# Mutating a nanobody against a BrnT family toxin

The surface this nanobody covers on its target, a bacterial BrnT family toxin, is made of strands, neighboring loops and helical segments. It mixes hydrophobic side chains with charged ones and exposed backbone. All structures and binding outcomes here are computed predictions, not laboratory measurements.

Target sequence: MSAFEYDEAKSQANLEKHGISFSDAQAIWADPDALEVQARSEDEPRFLVIGMIGQKHWSAVVTYRGTITRLISVRRSRKSEVYLYES

Starting nanobody: QVQLQESGGGLEQPGGSLRLSCATSGVISAFARVGWYRQAPGKQRELVATFEVFGGIKYADFVEGRFTISRDNAKNTVYLQMNGLRPEDTAVYYCHAEGVRRLNKPPPEYWGQGTQVTVSS

Predicted starting complex, target first:
Amino acid sequence: MSAFEYDEAKSQANLEKHGISFSDAQAIWADPDALEVQARSEDEPRFLVIGMIGQKHWSAVVTYRGTITRLISVRRSRKSEVYLYES
Amino acid sequence: QVQLQESGGGLEQPGGSLRLSCATSGVISAFARVGWYRQAPGKQRELVATFEVFGGIKYADFVEGRFTISRDNAKNTVYLQMNGLRPEDTAVYYCHAEGVRRLNKPPPEYWGQGTQVTVSS
């Protein structure tokens, strides 16, 4: 079972901007075909997790704190990210 | 599966140039990473330069602006332009590709056979 953490205010802003809260975005991790690619970062490693919720592809920027996944932002996947997911 | 074939290695003088090519049987934009590593005798294999699918281009510090990685997506080919060659650049240069990682699996990795670069001392 994965454990998640996030800033509640950022989750609400993400819902307003991108149409999904970080709570609902956790369903990305229920996708057995979800993938992870390292994203650009300066200090702490960041990752892009791409998966489906229903018929839509979502991309989450995360970092890892031990076994805890910290959600940074979530948005609809771009075409290049969908391409990687479907590859 | 994915096959990588390097070419362009050889013998060069210090300060000289070489251009390495890596032909891939895979689609370059479908890799999480694709680029070049090198291994000198008795040393560990080390990154030289790589494209990262969402992170741009990464160069090892020792490159110091002397090498340039490039690609031609239509030809599924990656290049390494090596200028200002030094004797310490002598190594076997390997093309490397890393596929995307599914959350429950390690990423697939692919290696070429390598091409020898020798810079006279």
């Amino acid at each position: 079972m994965s454990a998640f953490e996030y800033d509640e205010a950022k989750s609400q802003a993400n819902l307003e901007k991108h149409g999904i809260s970080f709570s609902d975005a956790q369903a990305i991790w229920a996708d057995p075909d979800a993938l992870e690619v390292q994203a650009r970062s300066e200090d702490e490693p960041r990752f892009l997790v791409i998966g489906m919720i229903g018929q839509k592809h979502w991309s989450a920027v995360v970092t890892y704190r031990g076994t805890i996944t910290r959600l940074i932002s979530v948005r609809r996947s771009r075409k290049s990210e969908v391409y990687l997911y479907e590859s | 599966q994915v096959q990588l074939q390097e070419s362009g290695g050889g013998l060069e003088q210090p300060g000289g140039s070489l251009r390495l090519s890596c032909a891939t049987s895979g689609v370059i934009s479908a890799f999480a990473r694709v680029g070049w590593y090198r291994q000198a005798p008795g040393k560990q294999r080390e990154l030289v330069a790589t494209f990262e699918v969402f992170g741009g281009i990464k160069y090892a510090d020792f490159v110091e602006g002397r090498f340039t990685i490039s690609r031609d997506n239509a030809k599924n080919t990656v290049y390494l332009q090596m200028n200002g060659l030094r004797p310490e650049d002598t190594a076997v240069y390997y093309c490397h590709a890393e596929g995307v990682r599914r959350l429950n699996k390690p990423p697939p990795e692919y290696w070429g056979q390598g091409t020898q670069v020798t810079v006279s001392s």

Residues are numbered sequentially along each chain, not by an antibody scheme. Each mutant is made from the best design so far and compared with it.

## K58D

Q: Is K58D, in CDR2, a gain or a loss for binding?

A: Seemingly neither; the prediction is a wash. Neither lysine nor aspartate makes steady contact with the target here, which may be why reversing the charge matters little. The starting design stays.

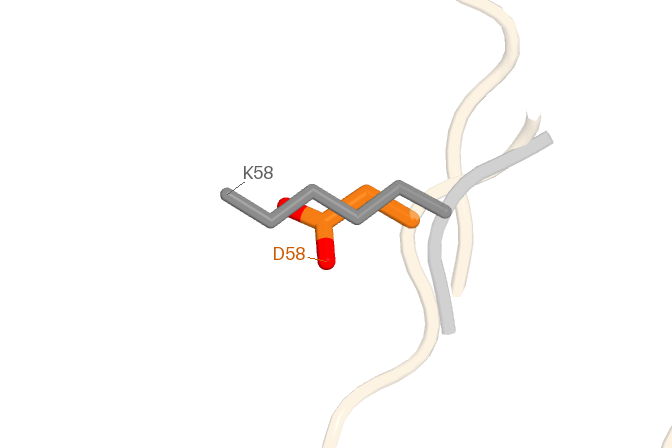
K58D, with the old side chain gray and the new one orange; target residues, blue in close-ups, are too distant to appear here. Dashes in these pictures mark polar contacts in a single prediction; the text goes by what most predictions agree on, which may be fewer bonds.

## P107T

Q: Would P107T, in CDR3, be expected to raise or lower binding?

A: Raise it, according to the prediction. Neither residue has a steady target partner, so the contacts do not explain the gain. P107T is carried forward.

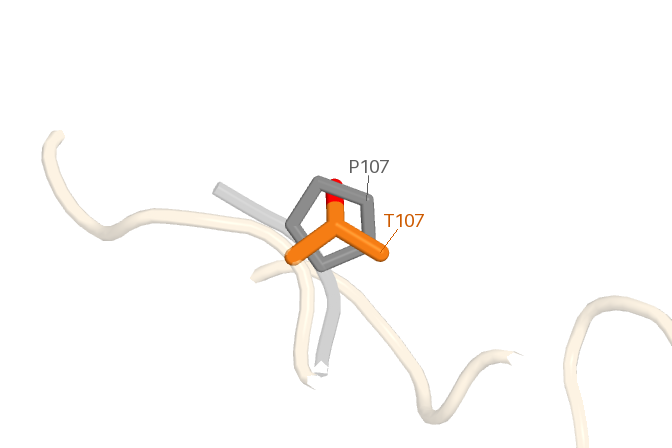
P107T, with no target residue near enough to draw.

## E52Y

Q: True or false: the E52Y mutant binds less tightly than the best design so far.

A: False; predicted binding is roughly equal. In CDR2, glutamate has no steady contact, whereas tyrosine lies against target Q38, A39 and R40. Binder A32 also meets target V37, binder F54 reaches target S80, and binder I57 gains a backbone hydrogen bond to target R40. The added contacts bring no clear benefit, and the mutant is set aside.

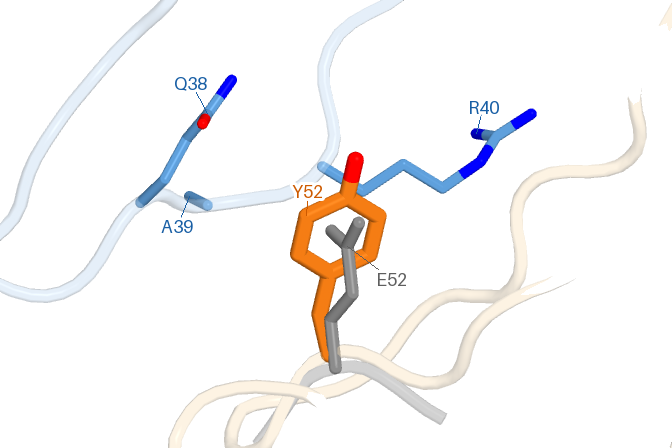
E52Y beside target Q38, A39 and R40.

## A30R/E52Y

Q: Would A30R/E52Y hurt the binder's grip?

A: No, it is predicted to improve it. In CDR1, alanine only grazes target Y83, L84 and S87, while the longer arginine rests against L84 and S87. Binder Y52 again covers target Q38, A39 and R40. Since E52Y alone changes little, A30R appears to make the difference, by itself or in cooperation with the tyrosine. Both mutations are kept.

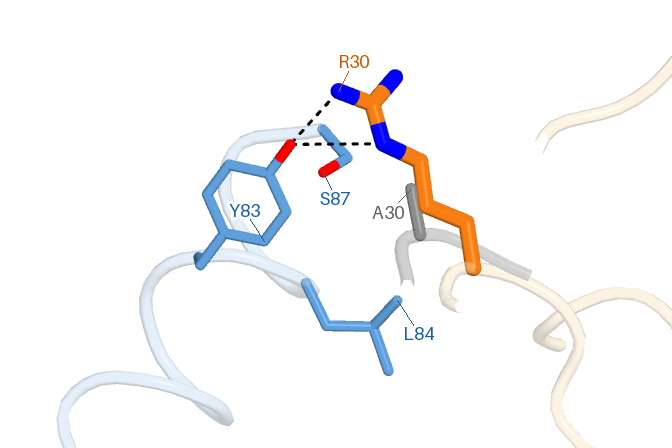
A30R beside target Y83, L84 and S87.

## R102M

Q: In your view, is R102M in CDR3 a gain or a loss?

A: Seemingly neither, as modelled. Arginine hydrogen-bonds to the backbone of target D33, Y85 and S87 and leans on L35. Methionine only contacts target D33, and binder V53 loses its packing with target L84. Perhaps arginine's bonds merely repay the cost of taking its charge out of water. R102 stays.

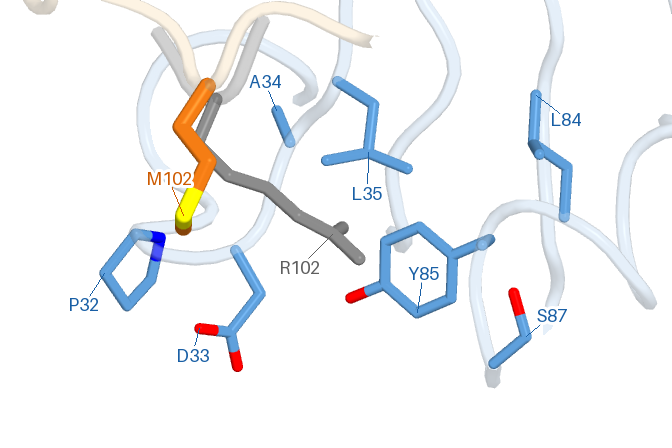
R102M with target residues including D33, L35, Y85 and S87.

## K58D with A30R/E52Y/P107T in place

Q: On this background, should K58D raise or lower binding?

A: Raise it, the prediction says. Lysine now brushes target R40 and S41, putting like charges near each other, whereas aspartate settles against R40 in a salt bridge. Binder R30 gains target Y83, while binder R33 loses its hydrogen bond to target Q38 and binder V53 eases off target V37 and L84.

The charge pairing probably drives the gain, and its absence would explain why the same mutation does little in the starting design. K58D is kept.

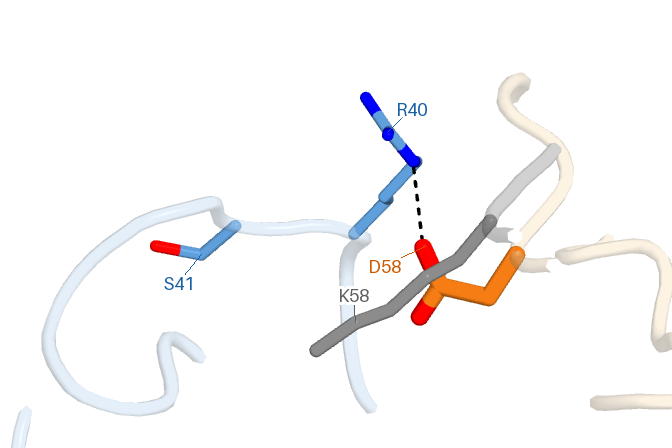
K58D beside target R40 and S41.

## F54Y

Q: True or false: F54Y, in CDR2, makes binding less tight.

A: True, and the predicted loss is large. Phenylalanine nestles among target V37, L48, I50, S80, E81 and L84. Tyrosine keeps most of these neighbors but loses I50 and S80. This largely hydrophobic pocket probably has little room for a hydroxyl, or no good partner for one. F54 stays.

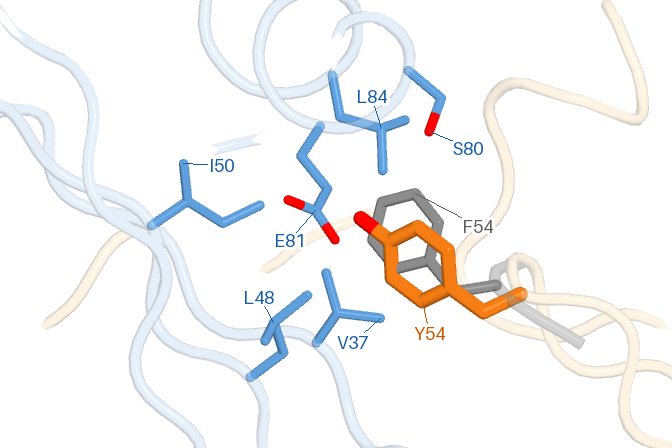
F54Y among target V37, L48, I50, S80, E81 and L84.

## V53L/E98I/R102M

Q: Would V53L/E98I/R102M loosen the binder's hold?

A: No, the computed hold improves. Valine at 53 only skims target V37 and L84, while the longer leucine packs against both. Neither residue at 98 has a steady target contact. Methionine at 102 gives up arginine's hydrogen bonds and lightly touches target P32 through L35. Binder R33 and R101 gain packing with target Q38 and E36, respectively, and binder R30 loses it with target Y83 and S87.

Better hydrophobic filling by L53 is plausible, but the credit cannot be assigned to one mutation. All three are kept.

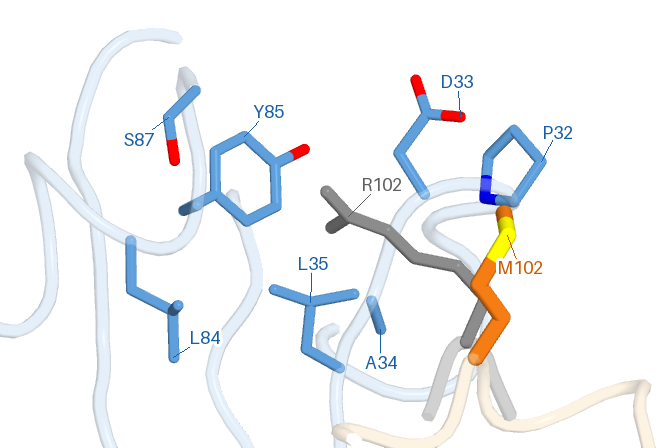
R102M with target P32 through L35, L84, Y85 and S87.

## S29T/F54P/G56Y

Q: Would you call S29T/F54P/G56Y a gain or a loss?

A: Seemingly a loss, and a large one in the prediction. Beforehand, binder S29 and G56 just graze target L84 and R40, respectively, while F54 fills its pocket. The mutant cannot be placed reliably, so its contacts are unknown. Removing the ring is a likely cause, though adding proline and replacing glycine could also distort CDR2. None is kept.

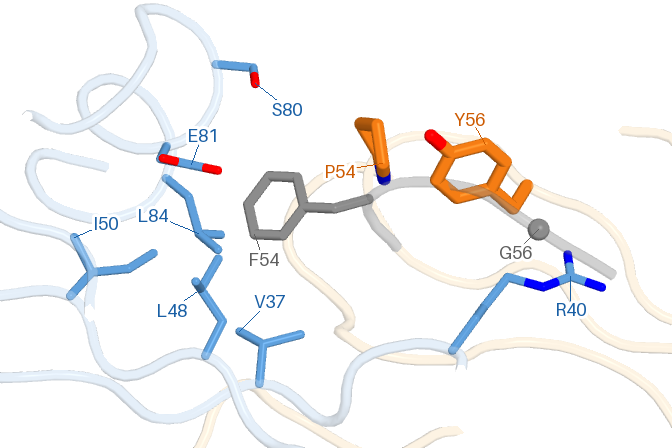
F54P and G56Y with target residues including V37, R40, L48 and L84.

## L53I

Q: Is L53I expected to raise or lower binding?

A: Neither; predicted binding is about the same. Both isomers lie against target V37 and L84, suggesting that this patch accepts either branching pattern in a hydrophobic side chain of this size. L53 stays.

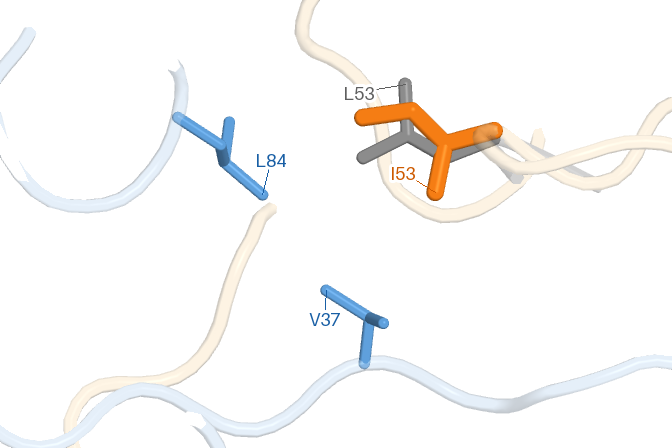
L53I beside target V37 and L84.

## L103A

Q: True or false: L103A, in CDR3, weakens binding.

A: False; modelled binding is roughly equal. Alanine loses leucine's packing with target W29, A34 and V49, and binder Y52 slips off target Q38. The backbone-to-backbone hydrogen bond with target A34 survives, so the main chain at 103 may matter more than the side chain. L103 stays.

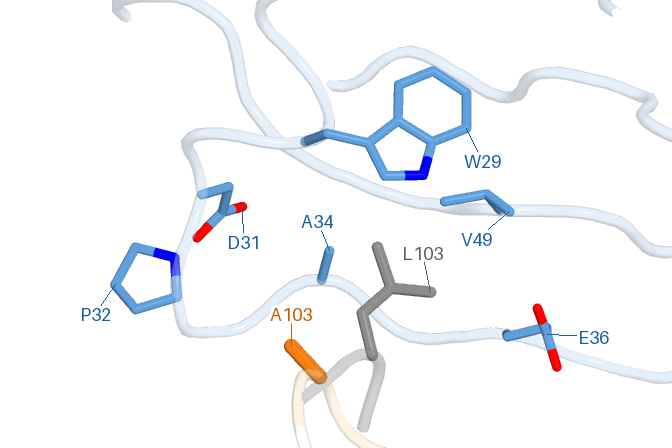
L103A with target residues including W29, A34 and V49.

## Y52L/F54K/T107I

Q: Would Y52L/F54K/T107I hurt the grip on the target?

A: Yes, predicted binding falls sharply, and no dependable bound arrangement emerges. The mutations remove the ring that covers target Q38 through R40 and the ring that fills the pocket; binder T107 has only a glancing contact with target E36 to lose. A charged lysine in a hydrophobic pocket is a natural suspect, but its effect is not isolated. None is kept.

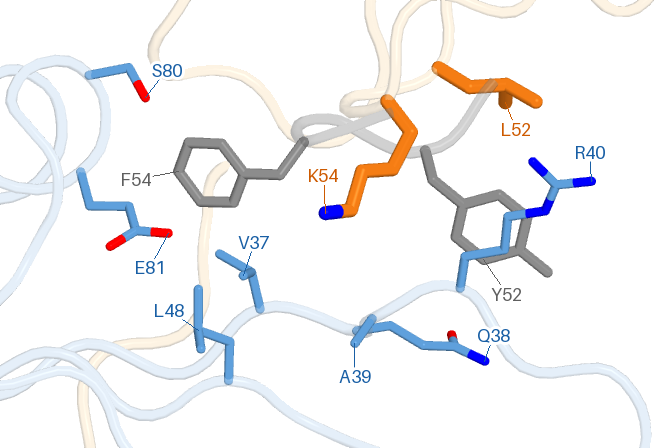
F54K and Y52L with target residues including V37, Q38, R40 and L48.

## Y52E

Q: Is the reversion Y52E a gain or a loss?

A: Seemingly a large loss, as computed. Tyrosine spans target Q38, A39 and R40, whereas glutamate touches only R40. Binder A32 and R33 lose their packing with target V37 and Q38, and binder I57 loses its backbone hydrogen bond to target R40.

Since E52Y alone is neutral on the earlier background, the ring's value seems to depend on the mutations added since. One possibility is that glutamate is now disfavored by the negative charge of binder D58. Y52 stays.

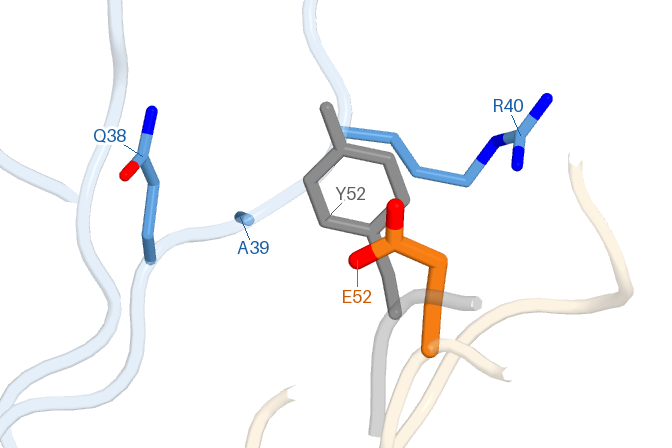
Y52E beside target Q38, A39 and R40.

## F54R

Q: Relative to the best design so far, would F54R raise or lower binding?

A: Lower it greatly, by prediction. Phenylalanine fits against target V37, L48, I50, S80, E81 and L84, but the arginine mutant has no trustworthy placement. Burying a charge among those hydrophobic residues probably costs more than target E81 could repay. F54 stays.

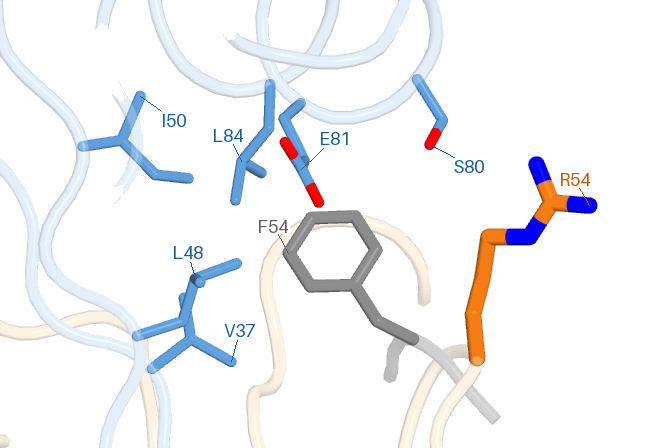
F54R laid onto the earlier design's pose, among target V37, L48, I50, S80, E81 and L84.

## N104P

Q: True or false: the N104P mutant binds less tightly.

A: False; it is predicted to bind more tightly. Asparagine scarcely reaches target P32, and proline has no steady contact. Binder M102 gains packing with target L35, while binder L103 loses target W29 and V49 and binder Y52 loses target Q38. These shifts do not clearly explain the gain; proline may stiffen CDR3 in a useful shape. N104P is kept.

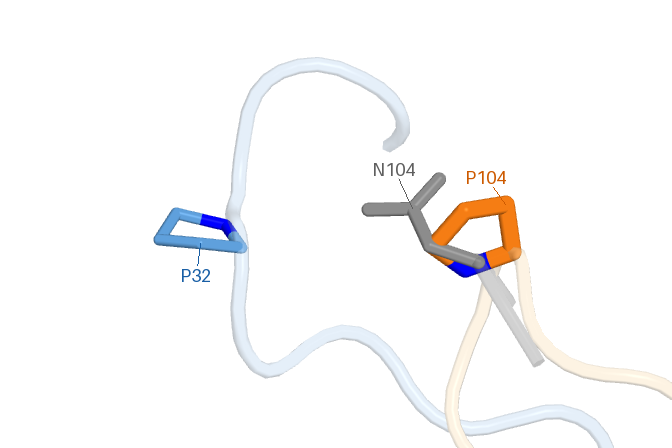
N104P near target P32.

## I57D

Q: Would I57D, in CDR2, weaken the binder's hold?

A: No, binding is expected to hold steady. Both residues make the backbone hydrogen bond to target R40, which probably explains why such different side chains are tolerated. Binder F54 loses contact with target I50 at no evident cost. I57 stays.

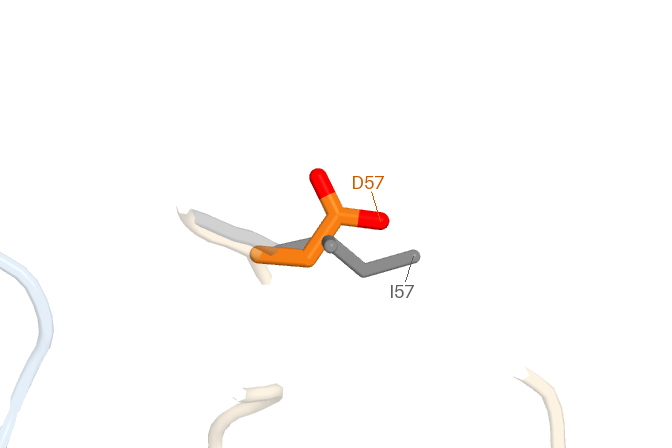
I57D, with no target residue close enough to show.

## D58S/R101Y/L103Y

Q: Do you judge D58S/R101Y/L103Y a gain or a loss?

A: Seemingly a loss, predicted to be severe. Before mutation, binder D58 forms a salt bridge with target R40, and binder R101 with target E36. Binder R101 and L103 also pair their backbones with target E36 and A34, and L103 packs against both. The mutant's placement is too uncertain to give contacts. Serine and tyrosine cannot make salt bridges, and bulky rings might disturb the backbone pairing, but these causes cannot be separated. None is kept.

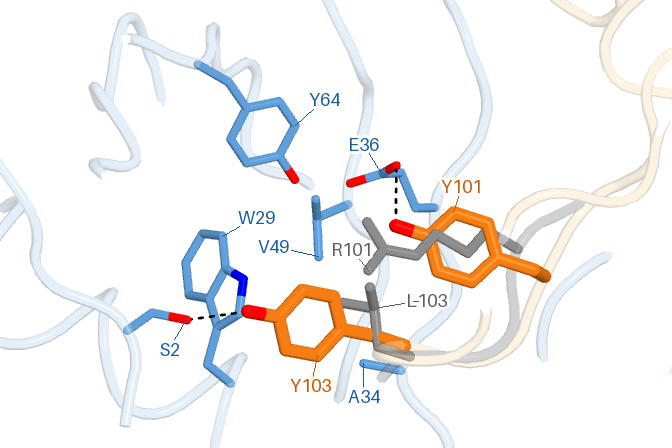
L103Y and R101Y with target residues including W29, A34, E36 and V49.

## A30R/E52Y/V53L/K58D/E98I/R102M/N104P/P107T

The best design overall carries these mutations. It is predicted to bind far better than the starting nanobody, with a confidently modelled interface.

Final sequence: QVQLQESGGGLEQPGGSLRLSCATSGVISRFARVGWYRQAPGKQRELVATFYLFGGIDYADFVEGRFTISRDNAKNTVYLQMNGLRPEDTAVYYCHAIGVRMLPKPTPEYWGQGTQVTVSS

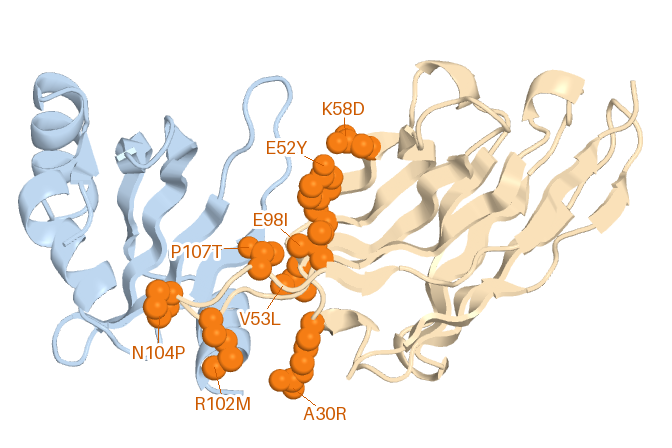
The final complex, with the target pale blue, the binder pale orange and side chains that differ from the start as orange spheres.

## What this target wants from a binder

The predictions favor a hydrophobic center: phenylalanine at binder 54 in the pocket lined by target V37, L48, I50 and L84, with leucine or isoleucine at 53 beside it. Binder V100 also rests on target L35, V37 and L84, though no mutant tests it.

Around that center, they favor tyrosine at binder 52 and aspartate at 58, both engaging target R40, and arginine at binder 30 reaching target L84 and S87. The benefits at 52 and 58 depend on the rest of the binder. In CDR3, the favored design pairs its backbone with target A34 and E36 and keeps the salt bridge from binder R101 to target E36. Proline at binder 104 and threonine at 107 seem to help indirectly, while 57, 102 and 103 tolerate the single mutations tried.

The predictions argue against a hydroxyl or a positive charge at binder 54, and against returning 52 to glutamate in the developed interface. They also disfavor changing 58, 101 and 103 together in a way that removes the charged partners of target R40 and E36.